The target is a bacterial toxin of the BrnT family: METYEVIEVIENKPRFQWKESGYKLGEDVYAAFGKTNIGRLLSIFFVYTQDRRAIIVSARDMSDKERKKYVR

The starting binder is an antibody Fv with heavy and light variable domains: VH: EVQLVQSGAEVKKPGESLKISCKGSGYDFTDFEIGWVRQMPGKGLEWMGMINPDDSATRYSPSFQGQVTISADKSITTAYLQWSSLKASDTAMYYCARIEFIGPVAILDPWGQGTLVTVSS VL: DIVMTQTPLSSPVTLGQPASISCRSSQSLVGFMGIMGLSWLQQRPGQPPRLLIYKASDRASGVPDRFSGSGAGTDFTLKISRVEAEDVGVYYCMQGVQTTLTFGGGTKVEIK

Predicted structure:
């Protein structure tokens, strides 16, 4: 998983979901589901901070379930 | 067309329990969160909380934490708002709304038609 | 919590004339990647709220172009270029940058 692939997904209008309250009050965990420029499908999990930055917790290829929902 | 259809008006007495519903249609229910908003008679809008219907994770506004229960049954595409013991001050219109996140920025669209809850002796 | 302050409280307007509603937030509404987390909602008498504007300036589907949103940071404006009878109702601003959403107090638009 390369850093540029995560950036590409974020910039390619991914689908966002709220996942859970974060470790700090007011800093929740979100998921972004999207594709890289060449079409690789990634699930990116991040903490959204109070100063409005995204801290990547993990990134992986989409599961089969996630892919089916994303493609429809 | 994306729609949220809420259960009908309720007239209750203090101390009674209540569970009202919000049924989504026209979209994949587990792709979007559902939020609940209270509007007391003649007043503005108040955020109550939300649920991610895919995993049932909930987040309550601090003002409503412990006062209500938000839940969902994704098999019938329905979200719920529930009180274990109603108070007269719970008299209000209750709306559900679908949440779309554009980035971690929430958009509320569409809204349900509302459920009027009247709690009086 | 982010406090949303609307002015005026009431805006009586002659049919065909413009209306302007102000919303001020206690914190910047600049969100992720510069997305402005300000929405405008319309609530006609006896109806649920309806999304009019999101991202400060983008019209929701089906919203007439006489509605426009502007502003950035902490200061936002909703304008109705020519008020029609169907525009009567209460308008709310809303911030979506935090997971505890907050709303302005509302502005009642009415025909005088």
């Amino acid at each position: 998983m390369e850093t540029y692939e995560v950036i590409e997904v974020i910039e390619n209008k991914p689908r966002f979901q709220w996942k859970e309250s974060g470790y700090k009050l007011g800093e929740d965990v979100y998921a972004a589901f999207g594709k890289t420029n060449i079409g690789r499908l990634l699930s990116i999990f991040f903490v959204y901070t109070q100063d409005r930055r995204a801290i990547i917790v993990s990134a992986r290829d989409m599961s089969d379930k996630e892919r089916k929902k994303y493609v429809r | 067309e994306v729609q949220l259809v809420q259960s009908g008006a309720e007239v209750k007495k203090p101390g009674e329990s209540l569970k009202i519903s919000c049924k989504g249609s026209g979209y994949d229910f587990t792709d979007f969160e559902i939020g609940w908003v209270r509007q007391m008679p003649g007043k503005g809008l108040e955020w109550m909380g939300m649920i991610n219907p895919d995993d049932s994770a909930t987040r309550y506004s601090p003002s409503f934490q412990g006062q209500v229960t938000i839940s969902a049954d994704k098999s019938i595409t329905t979200a719920y708002l529930q009180w274990s013991s109603l108070k007269a001050s719970d008299t209000a219109m209750y709306y559900c709304a679908r949440i779309e996140f554009i980035g971690p920025v929430a958009i509320l669209d569409p809204w349900g038609q509302g459920t009027l809850v009247t709690v009086s002796s | 919590d982010i406090v949303m302050t609307q002015t005026p409280l009431s805006s009586p307007v002659t049919l065909g004339q413009p209306a302007s509603i102000s919303c001020r937030s206690s914190q910047s509404l600049v969100g992720f990647m510069g997305i402005m987390g300000l929405s405008w909602l319309q609530q006609r008498p006896g109806q649920p709220p309806r999304l009019l504007i999101y991202k400060a300036s983008d019209r929701a589907s089906g919203v007439p172009d006489r509605f426009s949103g502007s502003g950035a940071g902490t200061d936002f404006t909703l304008k109705i270029s020519r008020v029609e009878a169907e525009d009567v109702g209460v308008y709310y601003c809303m911030q979506g940058v935090q997971t505890t959403l907050t709303f302005g107090g509302g502005t009642k638009v009415e025909i005088k």

The site centres on target strands bearing the aromatic residues Phe16, Trp18, Tyr30, Phe46 and Tyr48, together with Ile10 and charged residues including Arg15, Asp28, Arg52, Lys65 and Lys69. Numbering is sequential along each chain and follows no antibody scheme. None of these binders has been made or assayed, so all structures and effects on binding are predictions. Each design is built from and compared with the baseline, the best design so far.

## Design 1: heavy 59 and light 32

Heavy arginine 59 changes to lysine, and light phenylalanine 32 to lysine. The arginine lies against target Trp18, hydrogen-bonds to Ser21 and forms a salt bridge with Asp28; the phenylalanine contacts target Ile10, Phe16, Tyr48 and Ala54. By the model, this design is far less likely to bind. No reliable placement emerges. A charge in that hydrophobic patch is plausibly costly, but either substitution could be responsible.

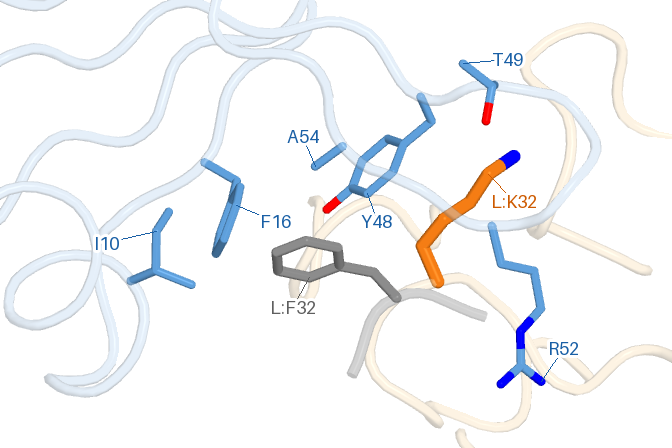
Light phenylalanine 32 to lysine, with the old side chain gray, the new one orange, and target residues including Ile10, Phe16 and Tyr48 blue. These views use one predicted model apiece and draw its polar contacts as dashes; the text goes by what most predictions agree on, which may be fewer bonds.

## Design 2: light 99

Light threonine 99, which touches and hydrogen-bonds to target Asp28, changes to valine. The predicted likelihood of binding is about the same, and the baseline stays. The similarly shaped valine keeps the contact without the hydrogen bond, suggesting that this bond contributes little.

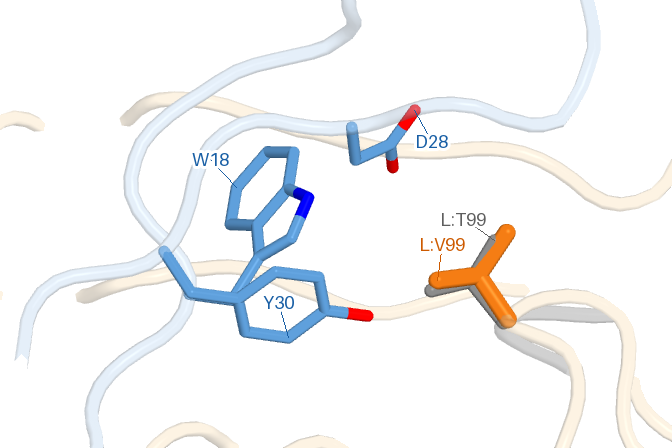
Light threonine 99 to valine, beside target Trp18, Asp28 and Tyr30.

## Design 3: heavy 103

In CDR-H3, heavy glycine 103, which only grazes target Phe16, changes to leucine. The model finds this design less likely to bind and cannot place it with certainty. The branched side chain may fit poorly here.

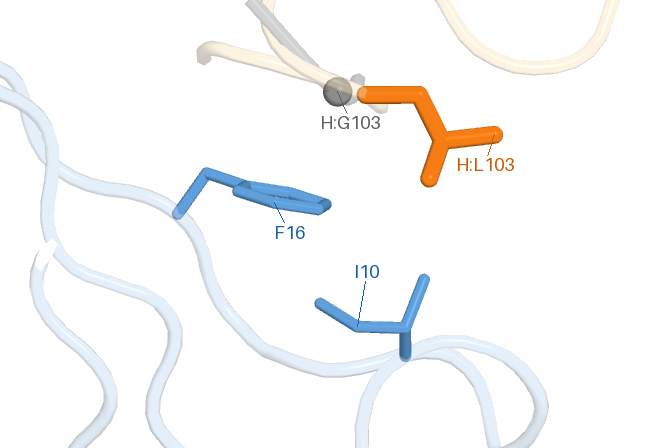
Heavy glycine 103 to leucine, with target Ile10 and Phe16.

## Design 4: light 31 and 32

Light glycine 31 changes to phenylalanine, and light phenylalanine 32 to valine. The glycine brushes target Tyr48 and Arg52, while its neighbour covers the hydrophobic patch around target Ile10 and Tyr48. Binding is far less likely in the model, with no dependable pose. Crowding at 31, lost coverage at 32, or both could explain this.

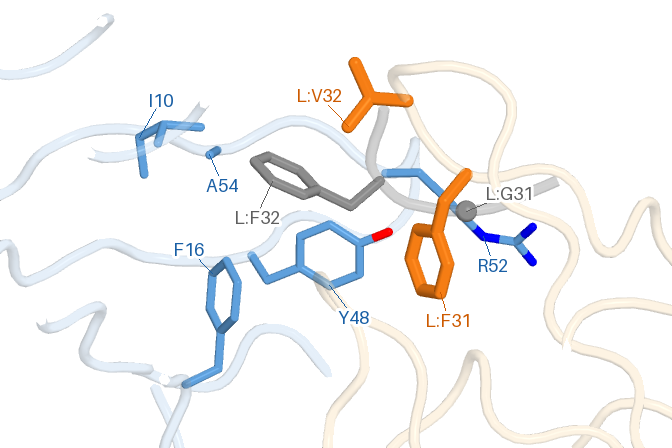
Light glycine 31 to phenylalanine and phenylalanine 32 to valine, laid onto the baseline pose near target Ile10, Tyr48 and Arg52.

## Design 5: heavy 101 and light 28

Heavy phenylalanine 101 changes to valine, and light serine 28 to glutamate. The phenylalanine rests among target Phe16, Trp18 and Tyr30, and the serine's backbone hydrogen-bonds to target Arg52. The pair is predicted to be far less likely to bind. Its pose is unresolved; valine may be too small for the aromatic cluster, though the glutamate could also matter.

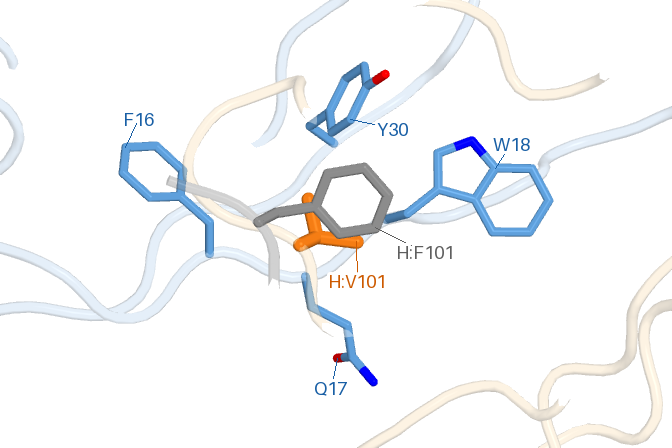
Heavy phenylalanine 101 to valine, among target Phe16, Trp18 and Tyr30.

## Design 6: heavy 104

Heavy proline 104, seated against target Tyr30, Phe46 and Tyr48, changes to valine. By the model, binding is about as likely as before, and proline stays. Valine meets the same rings, probably because it too is compact and nonpolar.

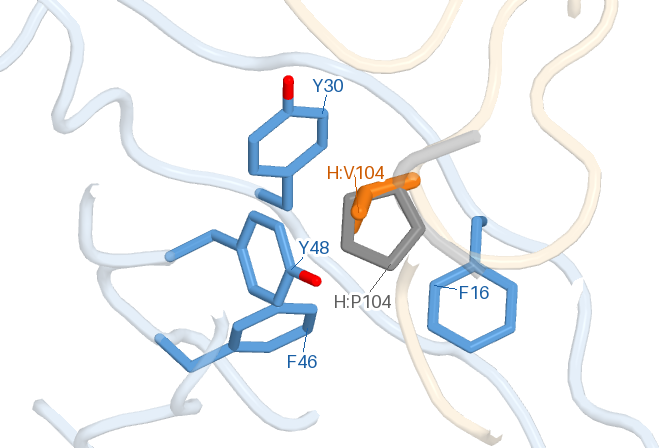
Heavy proline 104 to valine, with target Tyr30, Phe46 and Tyr48.

## Design 7: light 27

Light glutamine 27, in marginal contact with target Arg52, changes to leucine. The computed likelihood of binding hardly moves, and the baseline stands. Leucine makes no lasting contact, so this position appears peripheral.

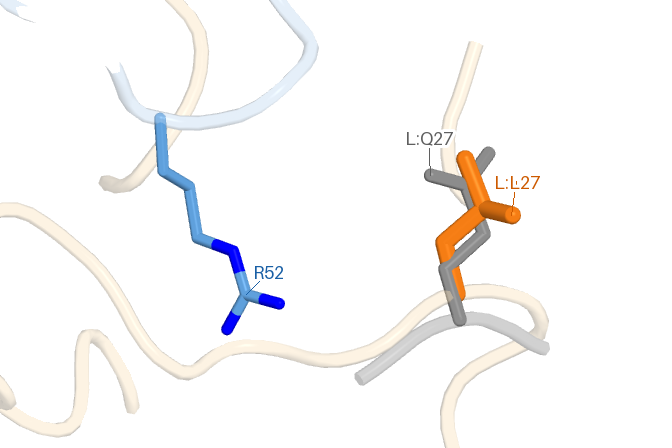
Light glutamine 27 to leucine, near target Arg52.

## Design 8: heavy 104

Heavy proline 104, which contacts target Tyr30, Phe46 and Tyr48, now changes to tryptophan. The result is less likely to bind, by the model, and has no settled pose. A space that accepts proline or valine may be too tight for an indole ring.

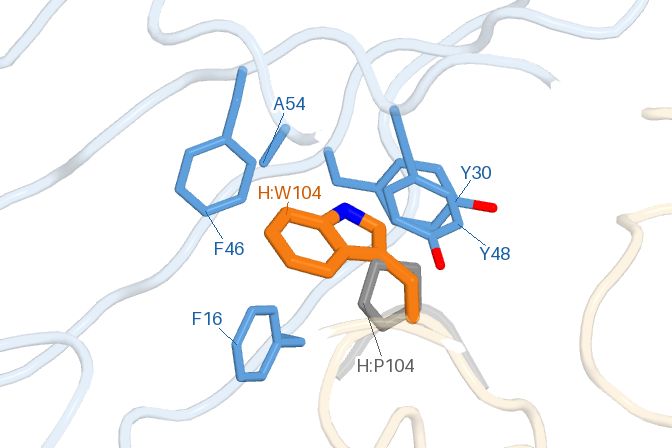
Heavy proline 104 to tryptophan, with target Phe16, Tyr30, Phe46 and Tyr48.

## Design 9: heavy 103

Heavy glycine 103, just within reach of target Phe16, changes to tyrosine. The model makes this design far more likely to bind, and it becomes the baseline. The tyrosine lies against target Ile10, Pro14 and Phe16 and hydrogen-bonds to the backbone of Ile10 and Lys13. Heavy Glu33 gains packing with target Trp18, and heavy Pro104 gains contact with target Phe16 as light Phe32 loses it. Given the leucine result, the benefit probably comes from a flat ring with a polar tip, beyond bulk alone.

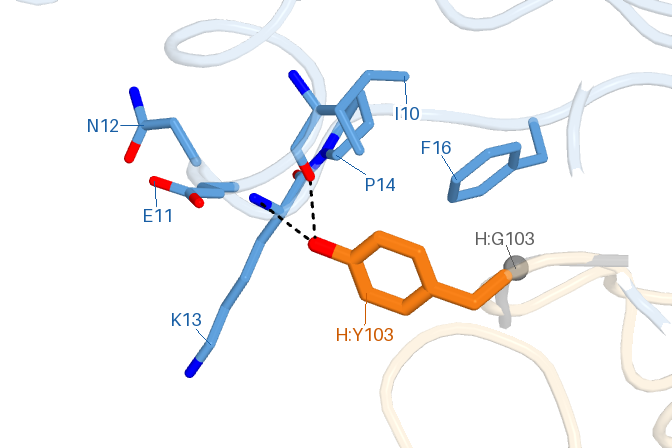
Heavy glycine 103 to tyrosine, beside target Ile10, Lys13, Pro14 and Phe16.

## Design 10: light 31

Light glycine 31, which skims target Tyr48 and Arg52, changes to arginine. Binding becomes less likely in the model. Arginine leans on target Tyr48 and light Thr99 gains a hydrogen bond to target Asp28, but heavy Pro104 loses Tyr48, and light Val30 and Val97 lose target Arg52. The long, positive side chain may push Arg52 away.

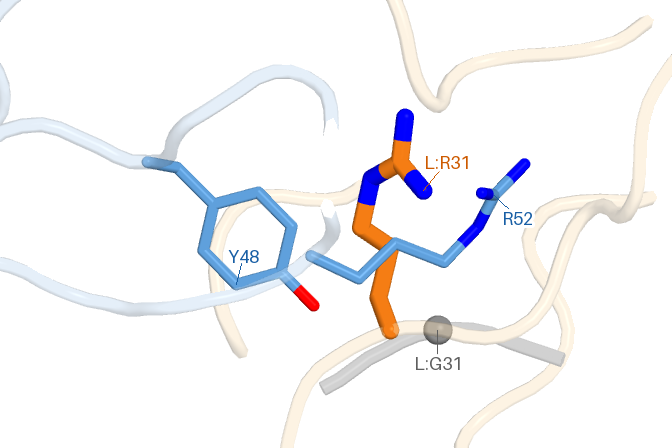
Light glycine 31 to arginine, with target Tyr48 and Arg52.

## Design 11: heavy 32

Heavy phenylalanine 32, which has no persistent target contact, changes to tyrosine. The model rates the design about equally likely to bind, so it is not kept. Tyrosine also stays clear of the target, presumably leaving its hydroxyl without a partner there.

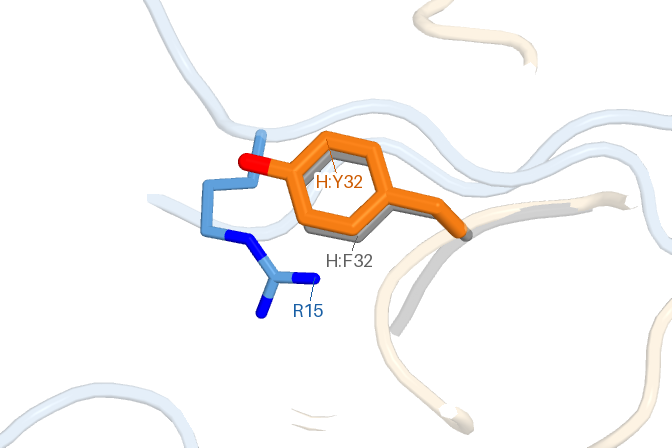
Heavy phenylalanine 32 to tyrosine, with target Arg15.

## Design 12: heavy 101 and 104

Heavy phenylalanine 101 changes to valine, and heavy proline 104 to lysine. In this baseline the former touches target Trp18 and Tyr30, and the latter Phe16, Tyr30, Phe46 and Tyr48. The design is far less likely to bind, by the model, and cannot be placed reliably. Removing a ring and burying a charge could each disrupt the aromatic core.

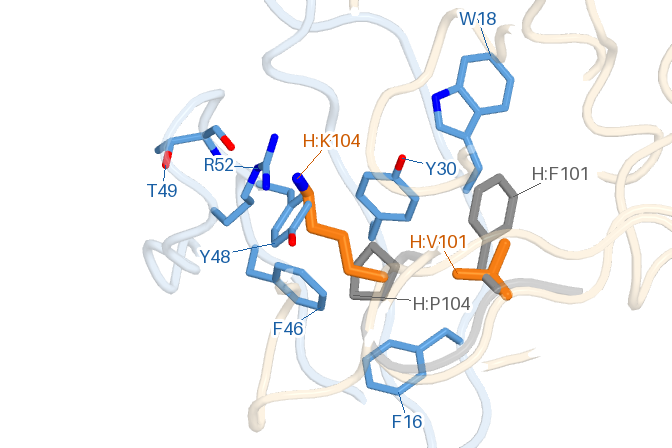
Heavy phenylalanine 101 to valine and proline 104 to lysine, laid onto the baseline pose near target Trp18, Tyr30 and Tyr48.

## Design 13: heavy 103 and 104

Heavy tyrosine 103 changes to tryptophan, and heavy proline 104 to leucine. The tyrosine hydrogen-bonds to the target backbone at Ile10 and Lys13, and the proline sits in the aromatic cluster. The prediction is that binding is far less likely. Both new residues keep the earlier packing partners, and tryptophan adds target Lys13, but the hydrogen bonds vanish. Their loss, crowding by the larger side chains, or both may be responsible.

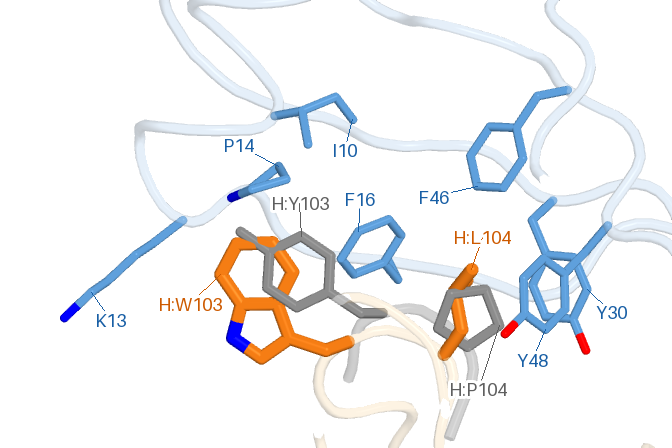
Heavy tyrosine 103 to tryptophan and proline 104 to leucine, with target Ile10, Lys13, Phe16 and Tyr30.

## Design 14: heavy 55

In CDR-H2, heavy aspartate 55, which scarcely reaches target Lys19, changes to asparagine. By the model, this design is more likely to bind, and it is carried forward. Asparagine hydrogen-bonds to the Lys19 backbone, probably because its amide can donate a hydrogen bond where a carboxylate cannot.

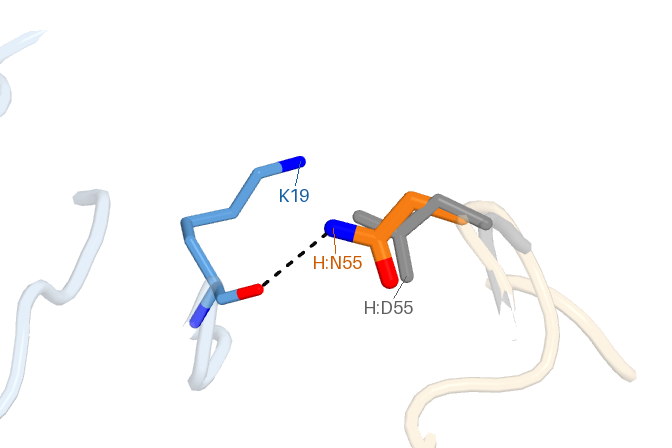
Heavy aspartate 55 to asparagine, beside target Lys19.

## Design 15: heavy 31

Heavy aspartate 31, salt-bridged to target Lys69, changes to glutamine. The modelled likelihood of binding is essentially unchanged, and aspartate stays. Glutamine touches target Lys69 and Tyr70 and hydrogen-bonds to the Lys69 backbone, while its own backbone bonds to target Arg15. Heavy Asp54 picks up a salt bridge to Lys69, so gains and losses may cancel.

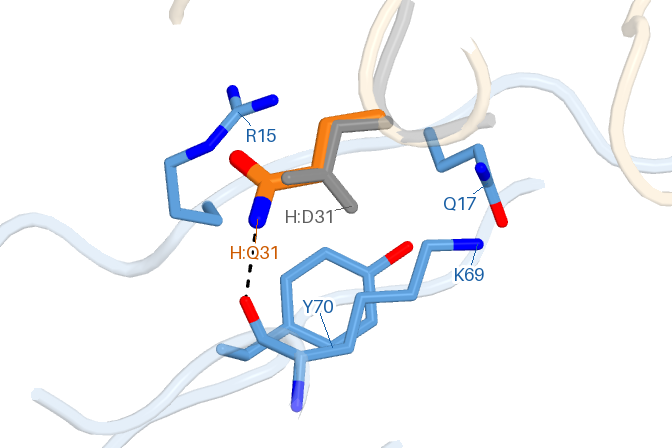
Heavy aspartate 31 to glutamine, with target Arg15, Lys69 and Tyr70.

## Design 16: heavy 28 and light 32

Heavy aspartate 28 changes to tryptophan, and light phenylalanine 32 to methionine. The aspartate grazes target Lys69, and the phenylalanine contacts target Ile10, Tyr48 and Ala54. The model judges the pair more likely to bind, and both enter the baseline. Tryptophan rests against target Arg72, while methionine meets target Phe46 and Tyr48 and retains the backbone hydrogen bond to Tyr48. Heavy Asp54 gains a salt bridge to target Lys69, and light Met33 reaches target Glu11. A cation–π interaction and methionine's flexibility may each help, but neither substitution is tried alone.

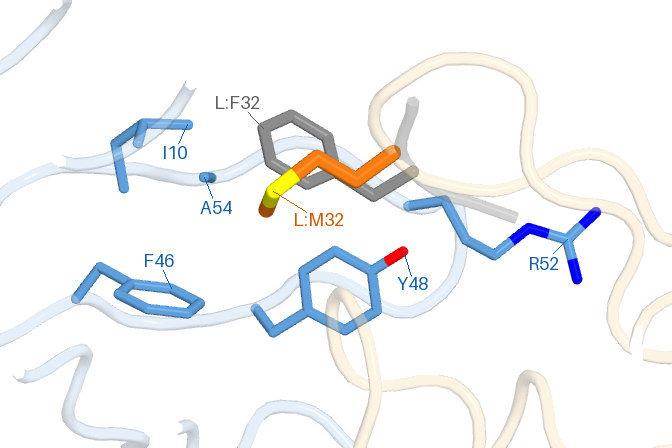
Light phenylalanine 32 to methionine, with target Ile10, Phe46, Tyr48 and Ala54.

## Design 17: heavy 104

Heavy proline 104, now against target Phe16, Tyr30, Phe46 and Tyr48, changes to valine. This design is less likely to bind, by the model, and proline remains. Valine keeps the same partners and light Met32 gains target Phe16, so the contacts do not explain why a previously neutral substitution now carries a cost.

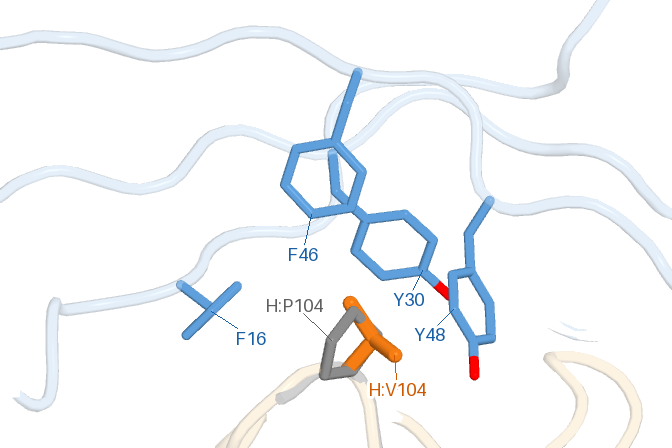
Heavy proline 104 to valine, among target Phe16, Tyr30, Phe46 and Tyr48.

## The resulting binder

Design 16 is the best overall and is far more likely to bind than the start, by the model. It carries heavy Trp28, Asn55 and Tyr103 and light Met32, and its interface is predicted with confidence.

Its sequence is: VH: EVQLVQSGAEVKKPGESLKISCKGSGYWFTDFEIGWVRQMPGKGLEWMGMINPDNSATRYSPSFQGQVTISADKSITTAYLQWSSLKASDTAMYYCARIEFIYPVAILDPWGQGTLVTVSS VL: DIVMTQTPLSSPVTLGQPASISCRSSQSLVGMMGIMGLSWLQQRPGQPPRLLIYKASDRASGVPDRFSGSGAGTDFTLKISRVEAEDVGVYYCMQGVQTTLTFGGGTKVEIK

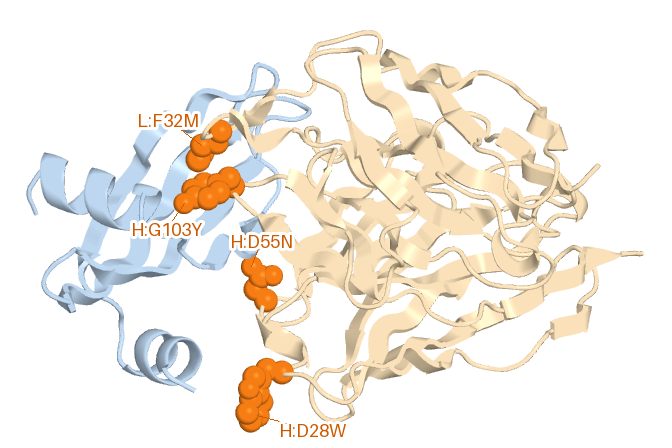
The whole final complex, with the target pale blue, the binder pale orange and side chains that differ from the start as orange spheres.

The predictions favor a closely fitted CDR-H3 over the target's aromatic strands: phenylalanine at heavy 101, a compact residue, preferably proline, at heavy 104, and above all tyrosine at heavy 103, which combines packing with hydrogen bonds to the target backbone. Around this core they favor a neutral amide at heavy 55 and, as a pair, tryptophan at heavy 28 with methionine at light 32. The modelled interface also matches charges, with heavy Asp31 and Asp54 facing basic target residues and heavy Arg59 facing target Asp28, although glutamine serves about as well at heavy 31.

The predictions disfavor leucine at heavy 103, tryptophan at heavy 104 and arginine in place of light Gly31. On the weaker evidence of paired substitutions, they also disfavor shrinking heavy 101 or light 32 to valine, or placing lysine at heavy 104 or light 32, where the target offers a largely hydrophobic surface.